# A nanobody against a Domibacillus DUF3942 domain-containing protein

Target, the DUF3942 domain-containing protein from Domibacillus: MEEWKSLLVERVSNIITSKRTTNFEEAALLFEMRFNMLTTEIVEKDASVIKIDRYDGKGASFSILHYQLDLLKTDKAIEVRIGTESNLETIAEVRFENGFAVVEVNTVNKKHYLSEKSIDALFKKAFSVLTKE

Starting nanobody (numbered sequentially, like the target): QVQLVESGGGLVQPGGSLRLSCAASGIIGKNYLMGWYRQAPGKQRELVARSNTHGITYYADSVKGRFTISRDNDKSTVYLQMNSLKPEDTAVYYCNIIEYNSPGFRLTHSWGQGTQVTVSS

Structure prediction before any mutation:
């Protein structure tokens, strides 16, 4: 497949996903599906180091060992928090704007469609501490 | 086209137990969630319990410690053991499968017909 065709498929797919994601539950399911893919080989070695929690439609938590990515539904947005249970930092928000789910990363004030790529980047940020030497 | 067959609902006294079963067929991918939702009259359908393909499970707060989800991966069957049932658990219980389809990154829900659980003295 030519490079430009692959990029077209990727960008259109991101728009489609963003437009189809209309509430907290749908967003949390996308995060969970990406987390499942991220953790497949880890679970095969030891499932006990992986934890998923859901909080009555208001929150979700995805953990590897003691590190986690949390989703917290607020009146205006879904906060994305990373760290440990006792020390979480908000690094991004998911908002529903003009019929799209968008991610705004706090440190750079840029908006991206909620997509596999943007979700994977958030998980990478949450768990990259485990890959440091 | 996923097909879901539920069983195990019924009438039971408070404090009693029921076991729900859901057999699924037609699942092609390996990244899916199987679970149970319930809907009481006049309320929105709510998550009860879910299991992913790796056996990671989670529960609504209202049922933690009383309900247990389990599954048979080879048969694509999910079970819900419901203990210490309360009148508040009265609802239609729906089996649900959520598939993640790529490209397009689409979530697709499949639902069973529902099975009534009634907890009444």
């Amino acid at each position: 497949m030519e490079e430009w065709k692959s990029l077209l498929v990727e960008r259109v797919s991101n728009i489609i996903t963003s437009k189809r994601t209309t509430n907290f539950e749908e967003a949390a399911l996308l995060f969970e599906m990406r987390f499942n893919m991220l953790t497949t080989e880890i679970v095969e070695k030891d499932a006990s180091v992986i934890k998923i929690d859901r909080y009555d439609g208001k929150g979700a938590s995805f953990s590897i060992l003691h590190y986690q990515l949390d989703l917290l539904k607020t009146d205006k947005a879904i906060e994305v928090r990373i760290g440990t249970e006792s020390n979480l930092e908000t690094i991004a928000e998911v908002r529903f704007e003009n019929g799209f789910a968008v991610v705004e990363v706090n440190t750079v004030n840029k908006k991206h469609y909620l997509s596999e790529k943007s979700i994977d980047a958030l998980f990478k940020k949450a768990f990259s501490v485990l890959t440091k030497e | 086209q996923v097909q879901l067959v539920e069983s195990g609902g019924g009438l039971v006294q408070p404090g009693g137990s029921l076991r729900l079963s859901c057999a699924a067929s037609g699942i092609i991918g390996k990244n899916y969630l199987m679970g149970w939702y319930r809907q009481a009259p006049g309320k929105q359908r709510e998550l009860v319990a879910r299991s992913n393909t790796h056996g990671i499970t989670y529960y609504a707060d209202s049922v933690k410690g009383r309900f247990t989800i389990s599954r048979d991966n080879d048969k694509s069957t999910v079970y819900l053991q419901m203990n210490s049932l309360k009148p508040e658990d009265t609802a239609v219980y729906y089996c649900n499968i959520i598939e993640y389809n790529s490209p397009g990154f689409r979530l697709t829900h499949s639902w069973g017909q529902g099975t009534q659980v009634t907890v009444s003295s």

All structures and binding outcomes here are predictions, with no experimental measurement behind them.

## CDR3 and CDR2

Trial 1 makes Tyr100Met and Leu107Glu in the binder's CDR3, and the variant is predicted to bind far worse. Tyr100 lies against target Met33, Arg34, Met37 and Glu116 and hydrogen-bonds to Glu116, whereas methionine reaches only Met33. Leu107 covers target Leu29, Leu30 and Met33, while glutamate just grazes Leu29. A charge probably suits this nonpolar helical surface poorly, though either mutation could drive the loss.

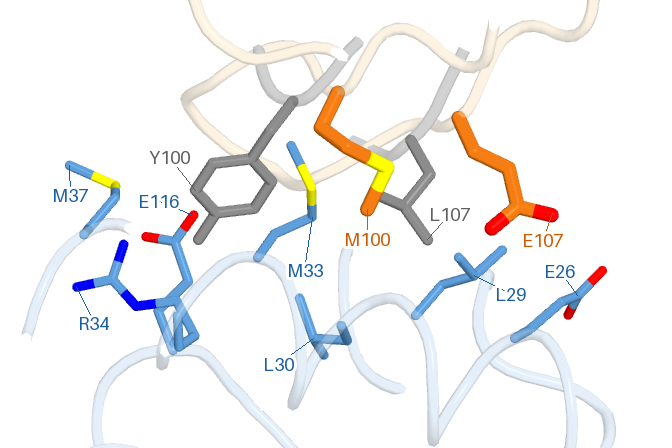
Tyr100Met and Leu107Glu near target Leu29, Met33 and Glu116, with old side chains gray, new ones orange and target residues blue. Only one of the repeated predictions is pictured each time, with dashes for its possible hydrogen bonds; the text follows the consensus of the predictions, so the two can differ.

Trial 2 combines Lys30Arg, His54Asn and Gly104Asp and ranks better, becoming the parent sequence. In CDR2, Asn54 keeps histidine's hydrogen bonds to target Thr40 and the Asn36 backbone, and still touches Val43. In CDR3, Gly104 only brushes the target, but Asp104 forms a backbone hydrogen bond with target Arg20. Binder position 30 has no stable contact either way, and framework Lys64 gains a salt bridge to target Asp53. The added polar contacts may explain the gain.

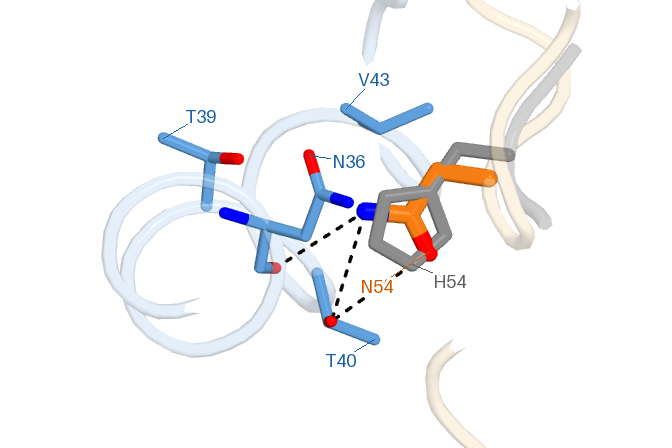
His54Asn beside target Asn36, Thr40 and Val43.

With Ile56Lys and Tyr100Glu, trial 3 comes out far behind in the prediction. No reliable binding pose emerges, so the new contacts are unknown. In the parent, Ile56 rests on target Val43, Ile50 and Ile52, a hydrophobic patch likely to resist lysine. Glutamate at binder position 100 would replace a hydrogen bond to target Glu116 with possible repulsion.

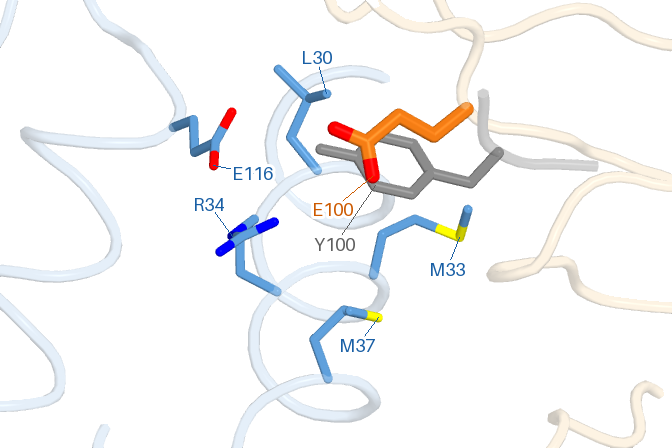
Tyr100Glu with target Leu30, Met33 and Glu116.

Trial 4, Asn52Ser with Ile56Asp, also ranks far worse, and its placement on the target is uncertain. The parent's Asn52 touches and hydrogen-bonds to target Asn36, which a shorter serine may not reach. Aspartate brings the opposite charge from lysine to binder position 56, suggesting that the patch there accepts neither sign, although both were tried alongside another mutation.

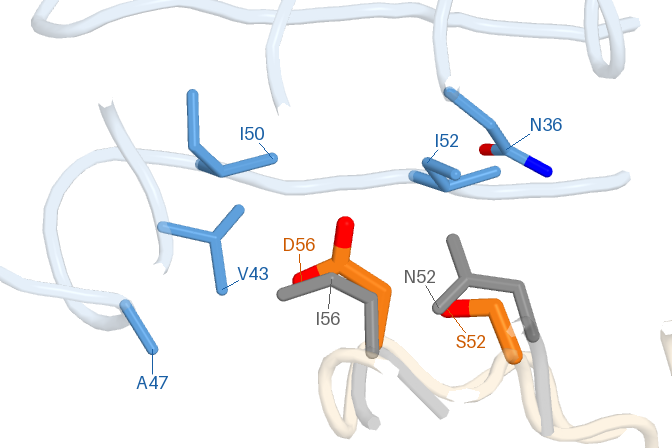
Ile56Asp and Asn52Ser overlaid on the parent's pose, near target Asn36, Val43, Ile50 and Ile52.

## The loops around target Glu32 and Met33

Leu33Met, Tyr58Val and Asp104Trp make up trial 5, which underperforms in silico. Methionine keeps leucine's contacts with target Glu32 and Met33. Val58 still touches target Ile52 and Arg54 but loses tyrosine's packing and hydrogen bond with Glu32. Trp104 trades the backbone bond to target Arg20 for contact with Val12 and Ile16. Binder Asn31 also lets go of target Met33, and binder Arg50 of Glu25. New framework contacts with target Tyr55 and Asp56 apparently do not compensate.

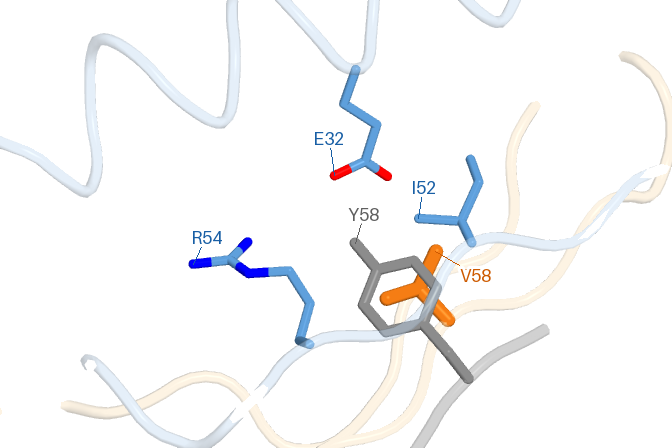
Tyr58Val with target Glu32, Ile52 and Arg54.

In trial 6, Tyr100Phe and Leu107Gly give a design predicted to bind far worse. Phe100 touches target Leu29 and Met33 but lacks the hydroxyl that bonds to Glu116. Gly107 has no side chain to cover target Leu29, Leu30 and Met33, and binder Asn31 loses its hold on Met33 too. The cost could come from the missing hydroxyl, the missing bulk or both.

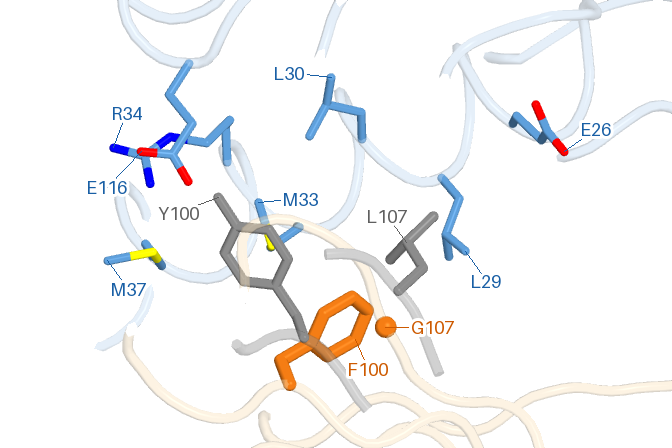
Tyr100Phe and Leu107Gly near target Leu29, Leu30, Met33 and Glu116.

Trial 7 pairs Asn31Glu with Ile98Leu and ranks far worse. In CDR1, Asn31 sits against target Met33 and hydrogen-bonds to its backbone, while glutamate only skims Met33 and Met37. Leu98 meets target Leu29 and Met33 just as isoleucine does. The contacts therefore point toward binder position 31, where a carboxylate cannot donate a hydrogen bond as the amide can.

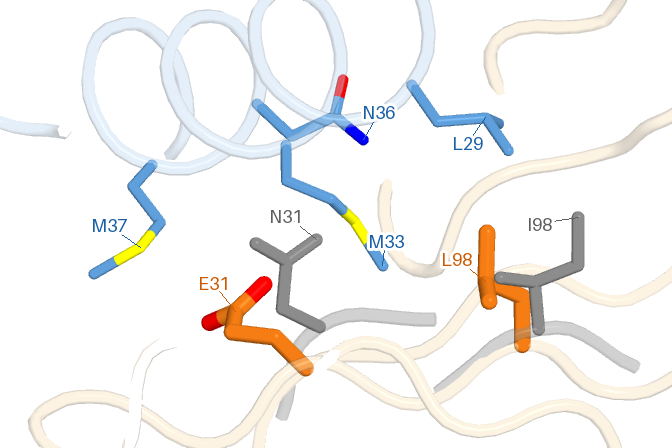
Asn31Glu and Ile98Leu around target Leu29, Met33 and Met37.

## CDR3 near target Glu116

Leu33Val and Phe105Asn, in trial 8, leave the predicted ranking about level, and the parent sequence stays. The smaller Val33 keeps contact with target Met33 but not Glu32. Asn105 touches target Glu116, as phenylalanine does, and adds Thr17, while binder Tyr100 loses its hydrogen bond to Glu116. Neither the ring at binder position 105 nor that bond appears indispensable.

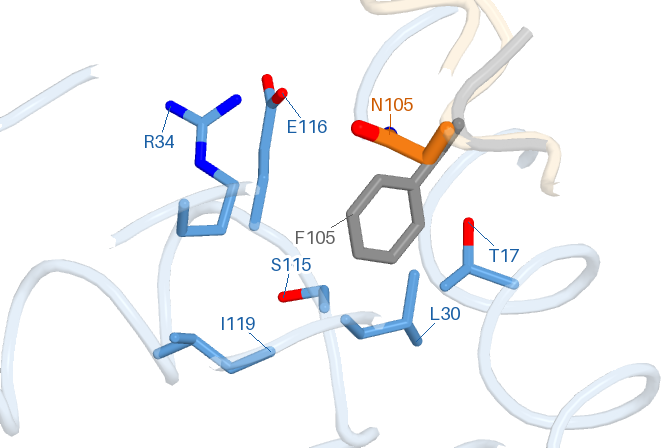
Phe105Asn near target Thr17 and Glu116.

Trial 9 introduces Asn101Ser and Phe105Lys, outperforms the parent in silico and replaces it. Lys105 keeps the packing against target Glu116, adds a salt bridge to it and makes a backbone hydrogen bond with Arg20. Binder position 101 has no lasting contact before or after. Elsewhere, binder Asn31 gains target Met37 and binder Leu107 loses Leu30. Charge pairing is a plausible source of the gain, but the lysine is not tested alone.

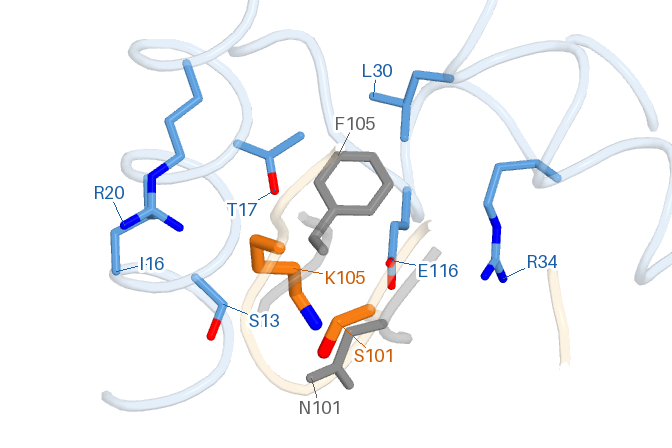
Phe105Lys and Asn101Ser with target Thr17, Arg20 and Glu116.

## CDR2 and its neighbouring loops

For trial 10, Asn54Ser and Tyr58Pro, predicted binding is far worse. Ser54 touches only target Val43, losing asparagine's hydrogen bonds to Thr40 and the Asn36 backbone. Pro58, like valine earlier, keeps target Ile52 and Arg54 but loses Glu32. Both side chains seem too short to reach the polar partners, and proline may also distort the backbone.

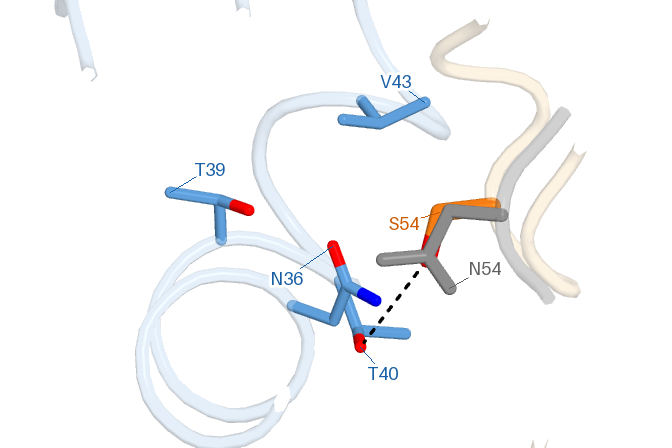
Asn54Ser beside target Asn36, Thr40 and Val43.

Trial 11 changes CDR3 with Tyr100Arg, Arg106Tyr and Leu107Ala, and falls far behind in the prediction, with no dependable pose. Replacing Arg106 removes a like charge near target Arg20, which might be expected to help. However, the parent's Tyr100 and Leu107 together cover target Leu29, Leu30 and Met33, and arginine and alanine are probably poor substitutes on that surface.

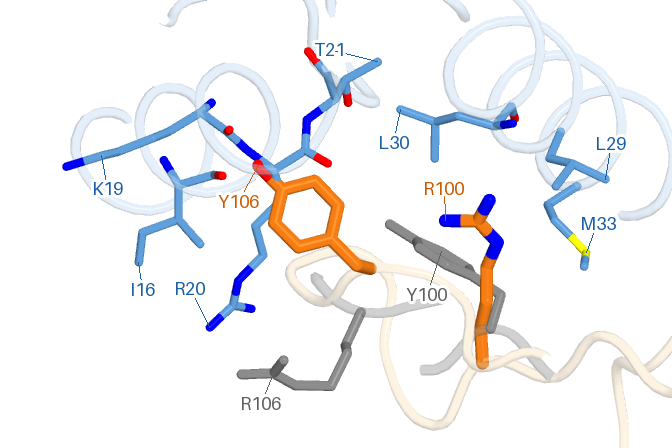
Tyr100Arg and Arg106Tyr superimposed on the parent's pose, near target Arg20, Leu30 and Met33.

The trial 12 variant carries Leu33Met, Arg50Phe and Ile56Leu and ranks far worse. Methionine again preserves leucine's contacts. In this parent, Arg50 forms a salt bridge with target Glu32 while lying near the like-charged Arg54, whereas Phe50 makes no stable contact. Leu56 retains target Ile50 but loses Val43 and Ile52, suggesting that this patch needs the right shape as well as hydrophobicity.

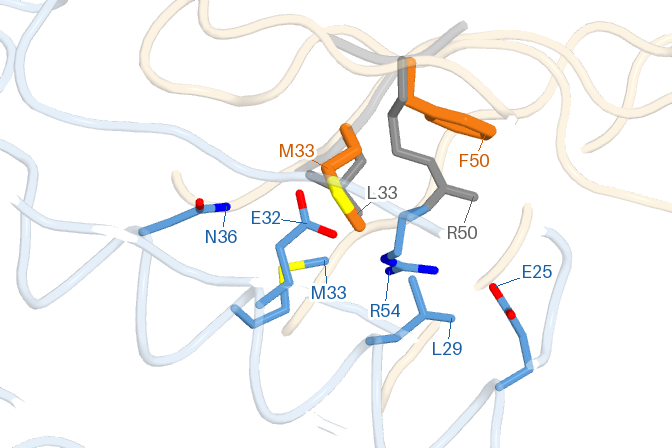
Leu33Met and Arg50Phe near target Glu25, Glu32, Met33 and Arg54.

Trial 13, Gly29Ser with Thr53Ser, is predicted to bind better and becomes the parent sequence. Neither binder position holds a steady target contact before or after. Binder Asn31 gains a hydrogen bond to target Asn36, while binder Arg50 loses its salt bridge to Glu32. The contacts do not clearly explain the gain, which may reflect subtle loop positioning.

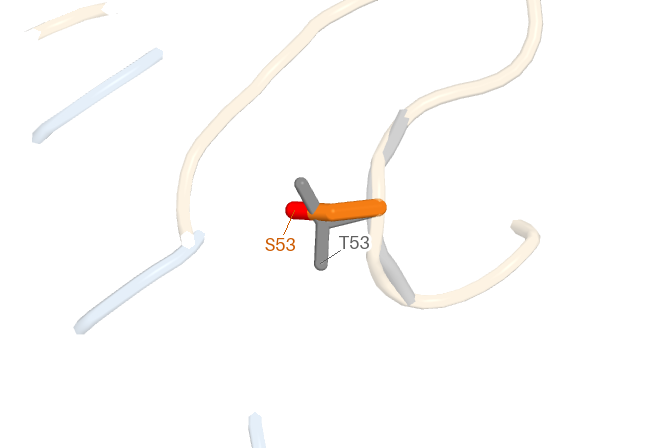
Thr53Ser, with no target residue close enough to draw.

## Binder position 105 and its surroundings

Asn54Asp, Ile56Val and Lys105Arg look conservative, yet trial 14 underperforms by a wide margin in silico. Asp54 keeps target Thr40 but loses Val43 and the bond to the Asn36 backbone, probably for lack of a donor. Val56 touches target Val43 but no longer Ile50 or Ile52. Arg105 keeps the salt bridge to target Glu116 and adds Ser13, but drops the backbone bond with Arg20. That salt bridge alone is evidently not enough.

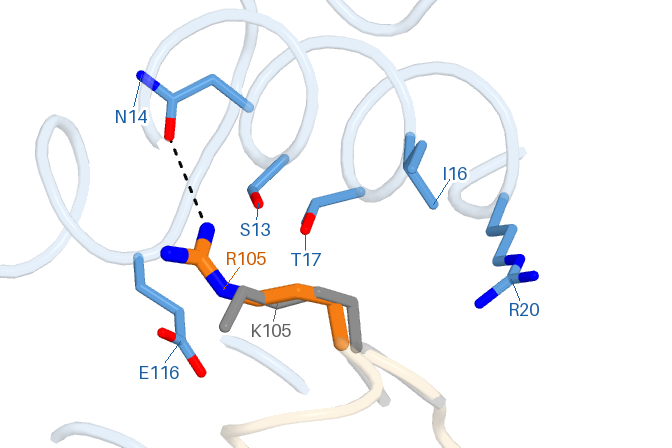
Lys105Arg with target Ser13, Arg20 and Glu116.

Trial 15 makes Lys105Phe and Arg106Gly and ranks worse. Phe105 touches target Thr17, giving up lysine's links to Glu116 and Arg20. Gly106 removes the like charge near target Arg20 but makes no stable contact, and binder Asp104 loses its backbone bond there. Binder Tyr100 gains target Arg34 and Met37, seemingly too little to offset these losses.

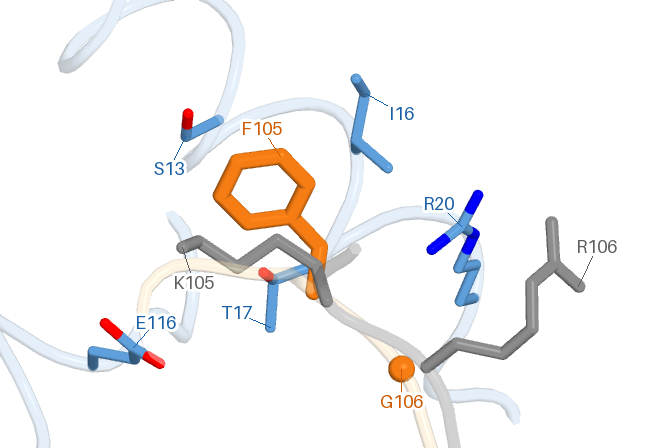
Lys105Phe and Arg106Gly near target Thr17, Arg20 and Glu116.

## The whole interface

The best design is the trial 13 variant, which ranks far better than the start and has a confidently predicted interface. It carries Gly29Ser, Lys30Arg, Thr53Ser, His54Asn, Asn101Ser, Gly104Asp and Phe105Lys.

Final sequence: QVQLVESGGGLVQPGGSLRLSCAASGIISRNYLMGWYRQAPGKQRELVARSNSNGITYYADSVKGRFTISRDNDKSTVYLQMNSLKPEDTAVYYCNIIEYSSPDKRLTHSWGQGTQVTVSS

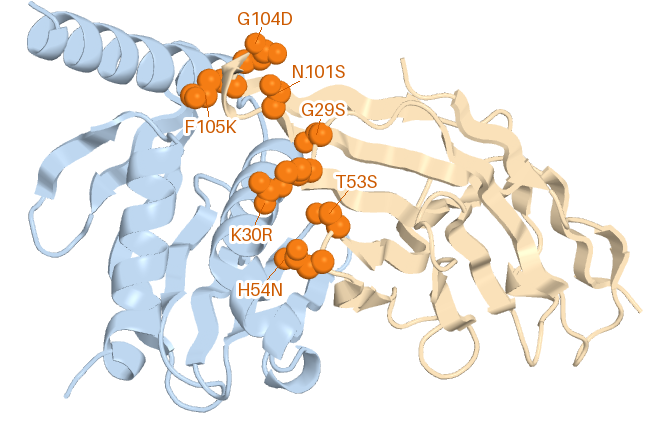
The final complex, with the target pale blue, the binder pale orange and side chains that differ from the start as orange spheres.

The predictions favor hydrophobic cover on two target patches. Binder Leu33, Ile98, Tyr100 and Leu107 share the surface around target Leu29, Leu30 and Met33, while binder Ile56 fits against target Val43, Ile50 and Ile52.

Around these patches, they favor polar groups with the right reach. Binder Asn31, Asn52 and Asn54 supply neutral amides to target Asn36, Thr40 and the Met33 backbone, and binder Tyr58 reaches target Glu32. Binder Lys105 pairs with target Glu116 and, like Asp104, makes a backbone bond with target Arg20. Binder Arg50 and Lys64 meet target Glu25 and Asp53.

Because mutations always come in groups, no single effect is proven. Still, the predictions argue against charges at binder positions 56, 100 and 107, acids at 31 and 54, and shortened side chains at 54, 58 and 107. Even close substitutes for Ile56 or Tyr100 appear only in designs that rank far worse.